# Mutating a minibinder against troponin C

The binder covers a surface of chicken troponin C made mostly of helices, where methionines, phenylalanines and leucines lie among acidic side chains. It has 91 residues in four helices, with helix 3 lying across this surface.

Target sequence: ASMTDQQAEARAFLSEEMIAEFKAAFDMFDADGGGDISTKELGTVMRMLGQNPTKCELDAIICEVDEDGSGTIDFEEFLVMMVRQMKEDA

Starting binder: PEEEEEEEFAREMARGNREGRRLSRRLFRRLARGPDDDDALREVVREMRREVTSVPFAFFALAYFLAAVRRHLGAAVARRFLAELEEAANQ

Predicted structure:
Amino acid sequence: ASMTDQQAEARAFLSEEMIAEFKAAFDMFDADGGGDISTKELGTVMRMLGQNPTKCELDAIICEVDEDGSGTIDFEEFLVMMVRQMKEDA
Amino acid sequence: PEEEEEEEFAREMARGNREGRRLSRRLFRRLARGPDDDDALREVVREMRREVTSVPFAFFALAYFLAAVRRHLGAAVARRFLAELEEAANQ
Repeated sequence: ASMTDQQAEARAFLSEEMIAEFKAAFDMFDADGGGDISTKELGTVMRMLGQNPTKCELDAIICEVDEDGSGTIDFEEFLVMMVRQMKEDA
Repeated sequence: PEEEEEEEFAREMARGNREGRRLSRRLFRRLARGPDDDDALREVVREMRREVTSVPFAFFALAYFLAAVRRHLGAAVARRFLAELEEAANQ
């Protein structure tokens, strides 16, 4: 399915309450308010949690939904990633 | 070997999601009992940093936790958590 189809499916899977919760989390990762989470921002936060991620590990998380290789995640792609993992756990 | 690495990473993502969600719920409930209690906040920060053992685990624990805190306890509590997390990392 296209990314647009996956984004629509992700929103359909989540309640409006959960979407609002994930938006709040996304905004906290997006430190400069650019609307995207970069590998740099992700790496900074992971290091605060005591992790030492490689660029490969950060890229792997982002690449799950970053089909054009921009190196960032917008909110719709973030939702797709979260829903994908929730479905794999079910 | 690339297929095996992709499969292992997918398993780490799934495990990280489950464990992150579980840890987040536990820590959120503790903080929600006293969101203005600085000692409780510091303990939550220390416990999160101690418990996360992989990058996927850390990512999901933080994502779920910040979502719950920001939405239910407010932006000020979420900012205090991040400030304390940064301070702990600089120790």

All structures and binding effects described here are computed, not measured. Each trial mutates the parent, meaning the best binder so far.

## Trial 1

What does R71P + E86R do?

Prediction: The pair is expected to strengthen binding, and both mutations enter the parent. In helix 3, Arg71 touches target Glu17 and Glu21, whereas Pro71 meets Glu21 and Ala24. Position 86, in helix 4, contacts target Met48 either way. Compact, rigid proline may seat the helix better, but neither mutation is tested alone.

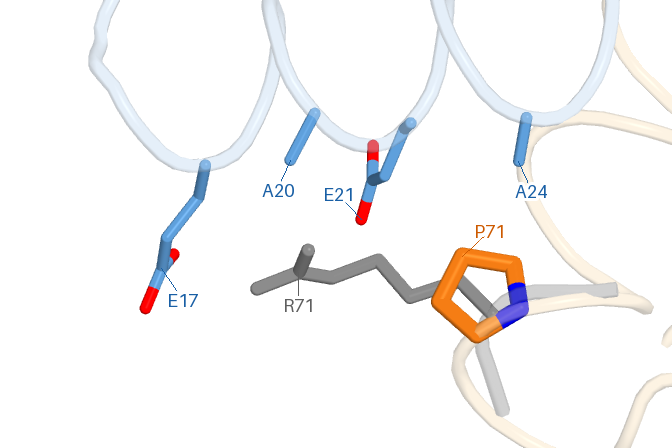
R71P near target Glu17, Glu21 and Ala24, with the old side chain gray, the new one orange and target residues blue. Here and below, any dashes link polar atoms that lie close in one sampled model; some don't hold up in repeat predictions, and the text doesn't count them.

## Trial 2

How does R25K + R86E fare?

Prediction: Computed binding is essentially unchanged, so the parent stays. Neither residue at 25, in helix 1, holds a steady target contact, and Glu86 still touches target Met48. This tolerated reversal hints that Pro71 matters more in trial 1.

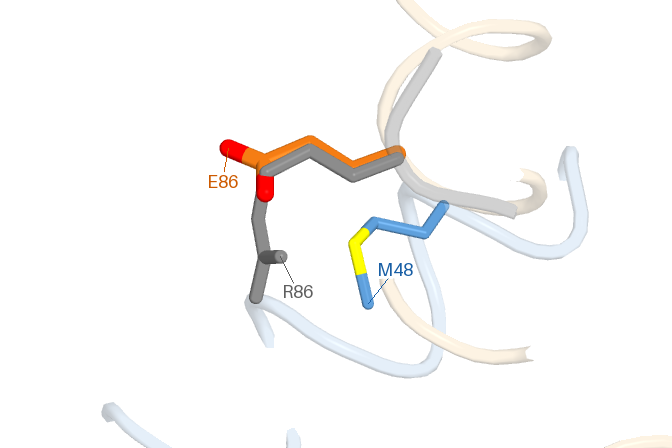
R86E beside target Met48.

## Trial 3

What follows from Y64D + A68Y?

Prediction: Binding is predicted to weaken sharply, and the pair is dropped. Tyr64 in helix 3 rests against target Phe22 and Met82, contacts that short, charged aspartate loses. Position 68 has no lasting contact before or after, so losing the aromatic ring is the likelier cause.

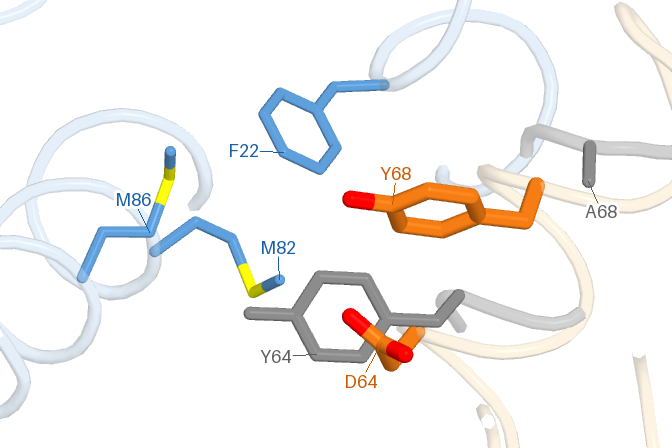
Y64D + A68Y with target Phe22, Met82 and Met86.

## Trial 4

What happens with L85Y?

Prediction: It is predicted to be very harmful and is discarded. Leu85 in helix 4 lies against target Met48 and Leu49; with tyrosine, no reliable bound arrangement emerges. A rigid ring with a polar tip may fit this greasy patch poorly.

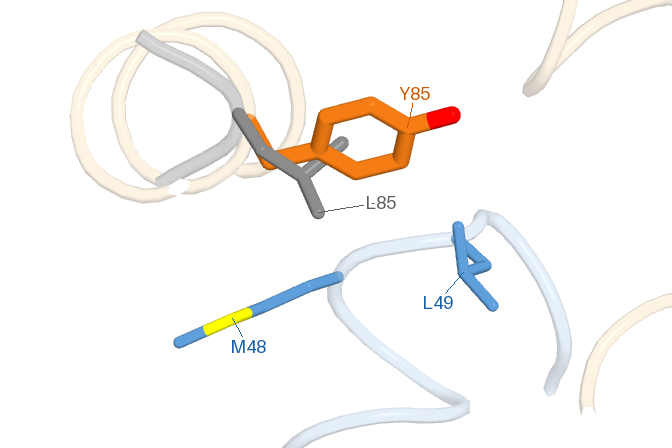
L85Y beside target Met48 and Leu49.

## Trial 5

How does L62K affect binding?

Prediction: Modelled binding diminishes greatly, so leucine stays. Leu62 in helix 3 nestles against target Phe29, Val45 and Leu49. The variant cannot be placed with confidence, plausibly because burying a charge among these nonpolar residues is costly.

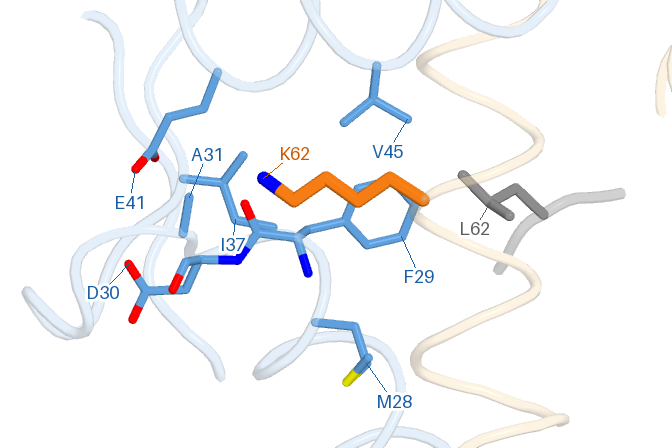
L62K laid onto the parent's pose, near target Met28, Phe29 and Val45.

## Trial 6

What about V52S + A68Y?

Prediction: The pair is predicted to be harmless, with no gain to carry forward. Loop position 52 hydrogen-bonds to target Gln51 through its backbone, which serine does as well as valine. Tyr68 again finds no steady partner, supporting Y64D as the source of the loss in trial 3.

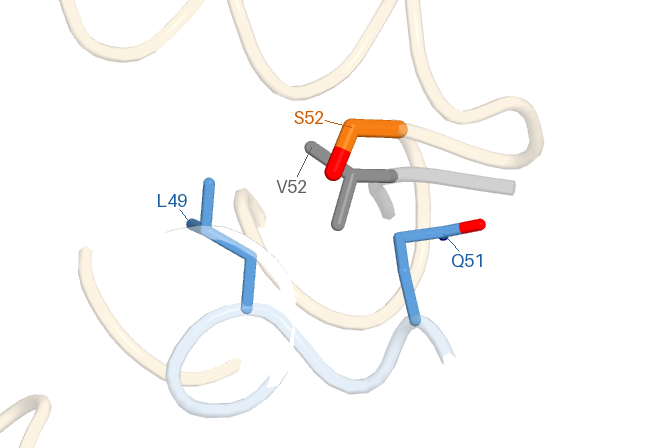
V52S near target Leu49 and Gln51.

## Trial 7

What does A58V change?

Prediction: It is expected to weaken binding and is not kept. Ala58 in helix 3 touches target Leu49 and Gln51. Valine also reaches target Met46, but binder Val55 loses Gln51. The branched side chain may crowd a tight spot, and it also suits helices less than alanine does.

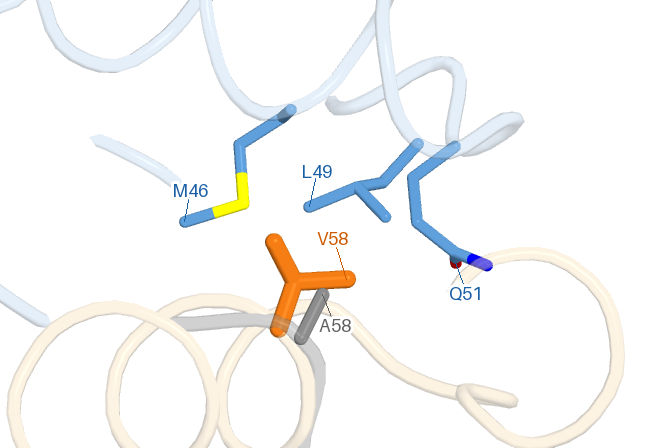
A58V among target Met46, Leu49 and Gln51.

## Trial 8

How does A67T + R70E perform?

Prediction: Predicted binding diminishes, and the parent stands. In helix 3, Thr67 adds target Phe22 to alanine's contact with Glu21, while binder Tyr64 loses Phe22. Glu70 keeps arginine's contact with target Ala24 but not Met28. Extra negative charge may suit this acidic target poorly, though either mutation could be responsible.

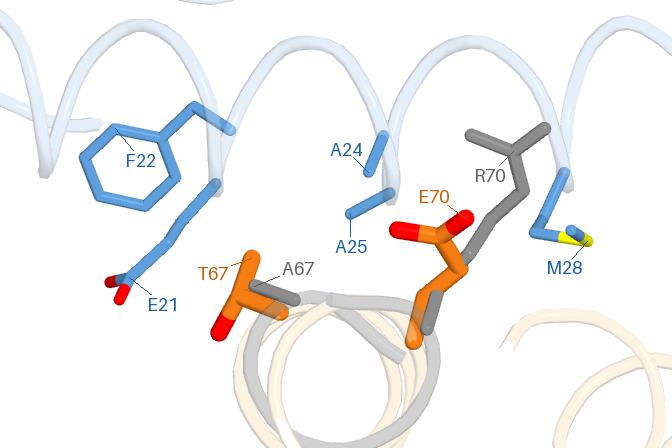
A67T + R70E near target Glu21, Phe22, Ala24 and Met28.

## Trial 9

What comes of A63M + R70I?

Prediction: Together they are predicted to boost binding, and both join the parent. In helix 3, Met63 keeps alanine's contact with target Phe29 and adds Met82. Position 70 moves from target Ala24 and Met28 to Glu21, Phe22 and Ala25. The binder shifts, and its Arg21 and Arg25 form salt bridges to target Glu88 and Asp89, respectively. Fuller nonpolar packing may explain the gain, which cannot be assigned to one mutation.

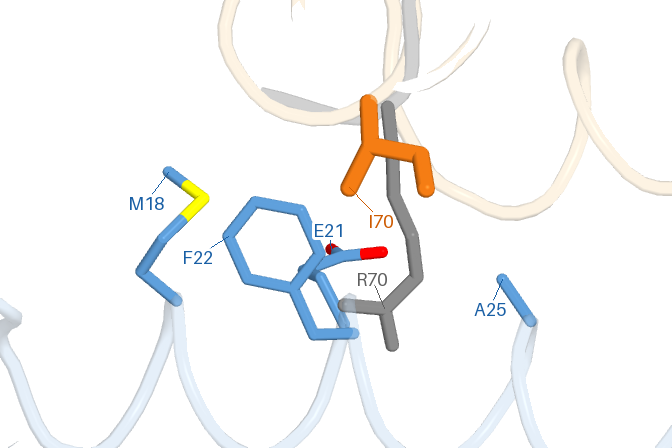
R70I near target Glu21, Phe22 and Ala25, with the old binder laid onto the new pose.

## Trial 10

What is the effect of N17K?

Prediction: This mutation is predicted to be helpful and is carried forward. Asn17 in helix 1 has no steady contact in the parent. Longer, positively charged lysine lies against target Glu64 and forms a salt bridge, a likely source of the gain. Binder Pro56 and Phe59 also pick up target Ile61 and Ile73, respectively.

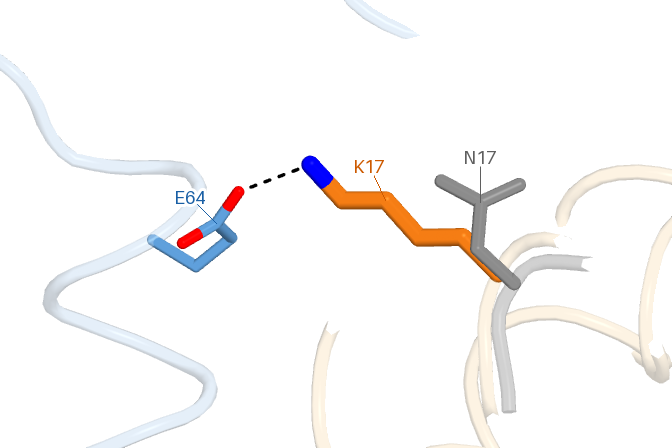
N17K beside target Glu64.

## Trial 11

Does L82V make a difference?

Prediction: Expected binding holds level, and the parent keeps leucine. Both side chains reach from helix 4 to target Met28 and Phe29, so a smaller nonpolar residue seems sufficient.

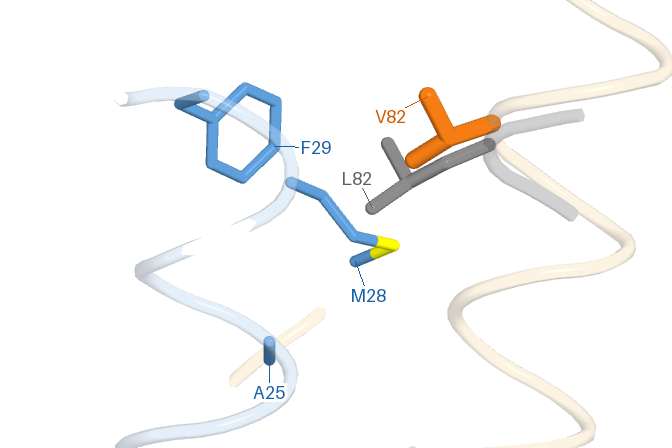
L82V near target Ala25, Met28 and Phe29.

## Trial 12

What does F9Y + L85W bring?

Prediction: The pair is predicted to be harmful and is set aside. In helix 1, Tyr9 trades phenylalanine's contact with target Cys56 for Ala60, hydrogen-bonding to its backbone. Trp85 retains target Met48 and Leu49, adds Phe29 and Val45, and hydrogen-bonds to the Met48 backbone. Binder Ser54 loses its backbone bond to target Gln51, but the contacts do not clearly explain the decline.

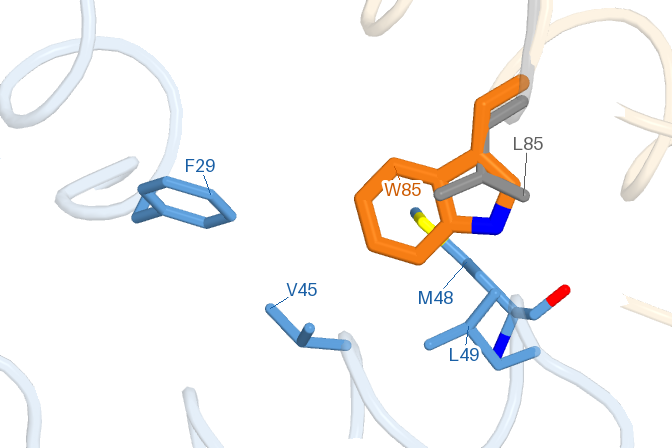
L85W among target Phe29, Val45, Met48 and Leu49.

## Trial 13

How does T53I + I70R turn out?

Prediction: Computed binding weakens markedly, so neither is kept. Loop position 53 only grazes target Gln51 with either residue. Arg70 gains a salt bridge to target Glu21 but gives up isoleucine's contacts with Phe22 and Ala25. That nonpolar packing appears to be worth more than the charge pair, although T53I may contribute.

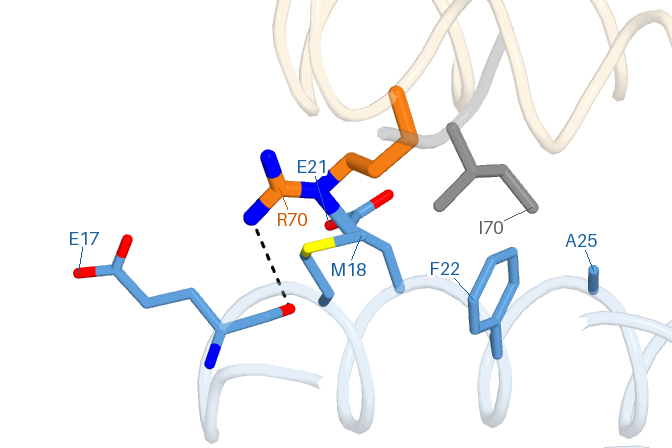
I70R near target Glu21, Phe22 and Ala25.

## Trial 14

What results from L85Y + R86I?

Prediction: The pair is expected to diminish binding severely and is dropped. Tyr85 still meets target Met48 and Leu49, and Ile86 still meets Met48, so these contacts reveal little. Trial 4 points to tyrosine as the likely cause.

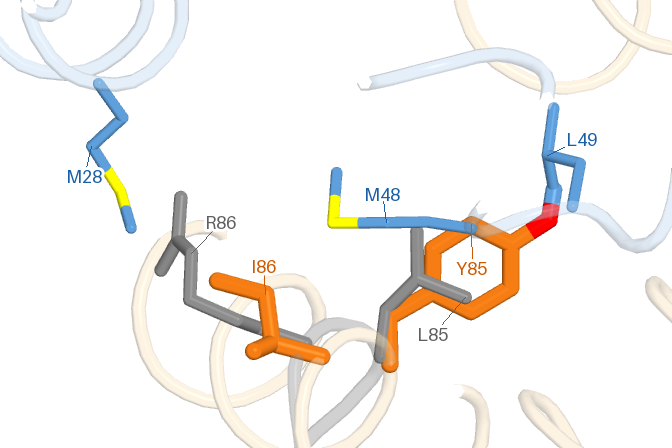
L85Y + R86I near target Met28, Met48 and Leu49.

## Trial 15

What happens with L62F + L66A?

Prediction: A large loss of binding is predicted, and both leucines stay. Phe62 adds target Val45 to the parent's contacts with Phe29 and Leu49, while Ala66 no longer reaches Phe29. Binder contacts with target Ile61 and Ile73 also suffer. Crowding at 62, a gap at 66, or both may unsettle helix 3.

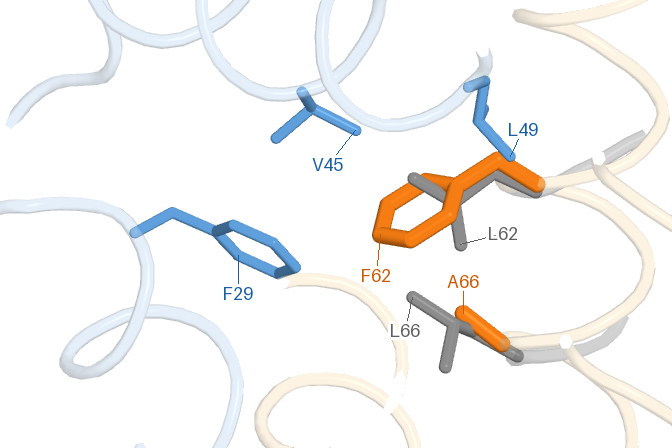
L62F + L66A with target Phe29, Val45 and Leu49.

## Trial 16

How does V55P fare?

Prediction: It is modelled as harmless but brings no gain, so valine remains. Val55 touches target Met46, Gln51, Pro53 and Glu57, while proline keeps only Pro53. Those lost contacts seem dispensable, and proline is often tolerated at the start of a helix, as here in helix 3.

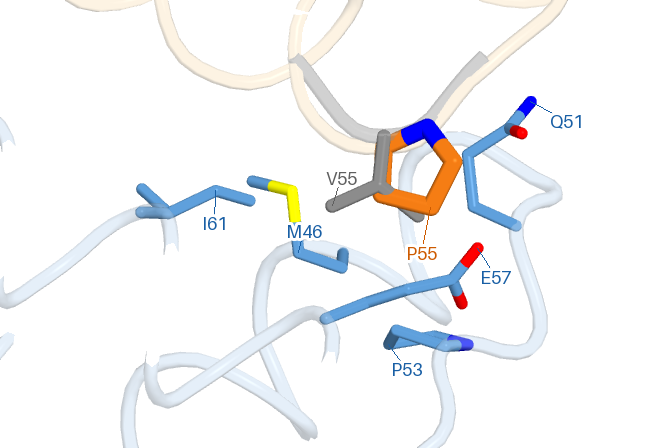
V55P near target Met46, Gln51, Pro53 and Glu57.

## Trial 17

What does M63L do?

Prediction: Predicted binding stays about the same, and methionine is retained. Leucine loses target Phe29 but keeps Met81 and Met82, suggesting that either nonpolar side chain can fill this part of the helix 3 interface.

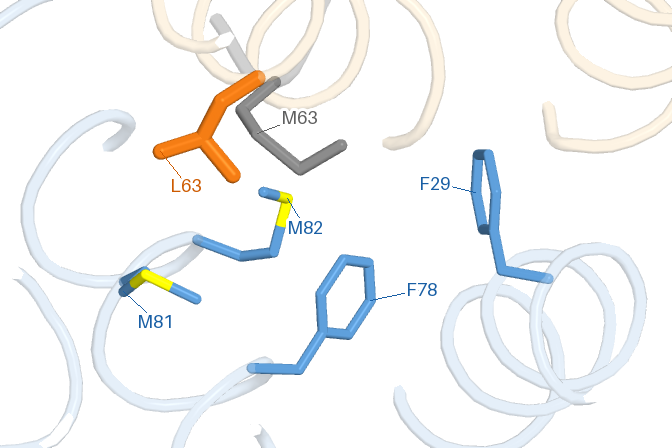
M63L among target Phe29, Met81 and Met82.

## The final binder

The best design is the one from trial 10, carrying N17K + A63M + R70I + R71P + E86R. It is predicted to bind far better than the starting binder, with a confidently modelled interface.

Final sequence: PEEEEEEEFAREMARGKREGRRLSRRLFRRLARGPDDDDALREVVREMRREVTSVPFAFFALMYFLAAVIPHLGAAVARRFLAELREAANQ

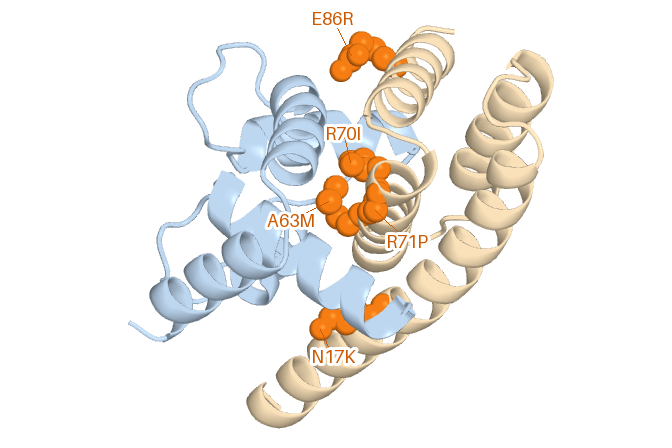
The final complex, with the target pale blue, the binder pale orange and side chains that differ from the start as orange spheres.

## What this target wants

The predictions favor a nonpolar face on binder helix 3. Phe59, never mutated here, sits among target Leu42, Met46, Ile61, Val65, Ile73 and Met81. Leu62 and Leu66 cover target Phe29, methionine or leucine at 63 meets Met81 and Met82, and Ile70 meets Phe22 and Ala25. Small Ala58, aromatic Tyr64 and compact Pro71 complete this face.

On helix 4, they favor leucine at 85 against target Met48 and Leu49, with leucine or valine at 82. On helix 1, positive side chains suit the acidic rim: Lys17 pairs with target Glu64, and Arg21 and Arg25 pair with Glu88 and Asp89. Binder positions 52, 55 and 68 tolerate the changes tried.

The predictions argue against lysine at 62, valine at 58 and tyrosine at 85. From paired mutations, and so less certainly, they also disfavor aspartate at 64, a charge at 70, tryptophan at 85 and phenylalanine at 62 with alanine at 66. Added contacts alone do not ensure stronger predicted binding.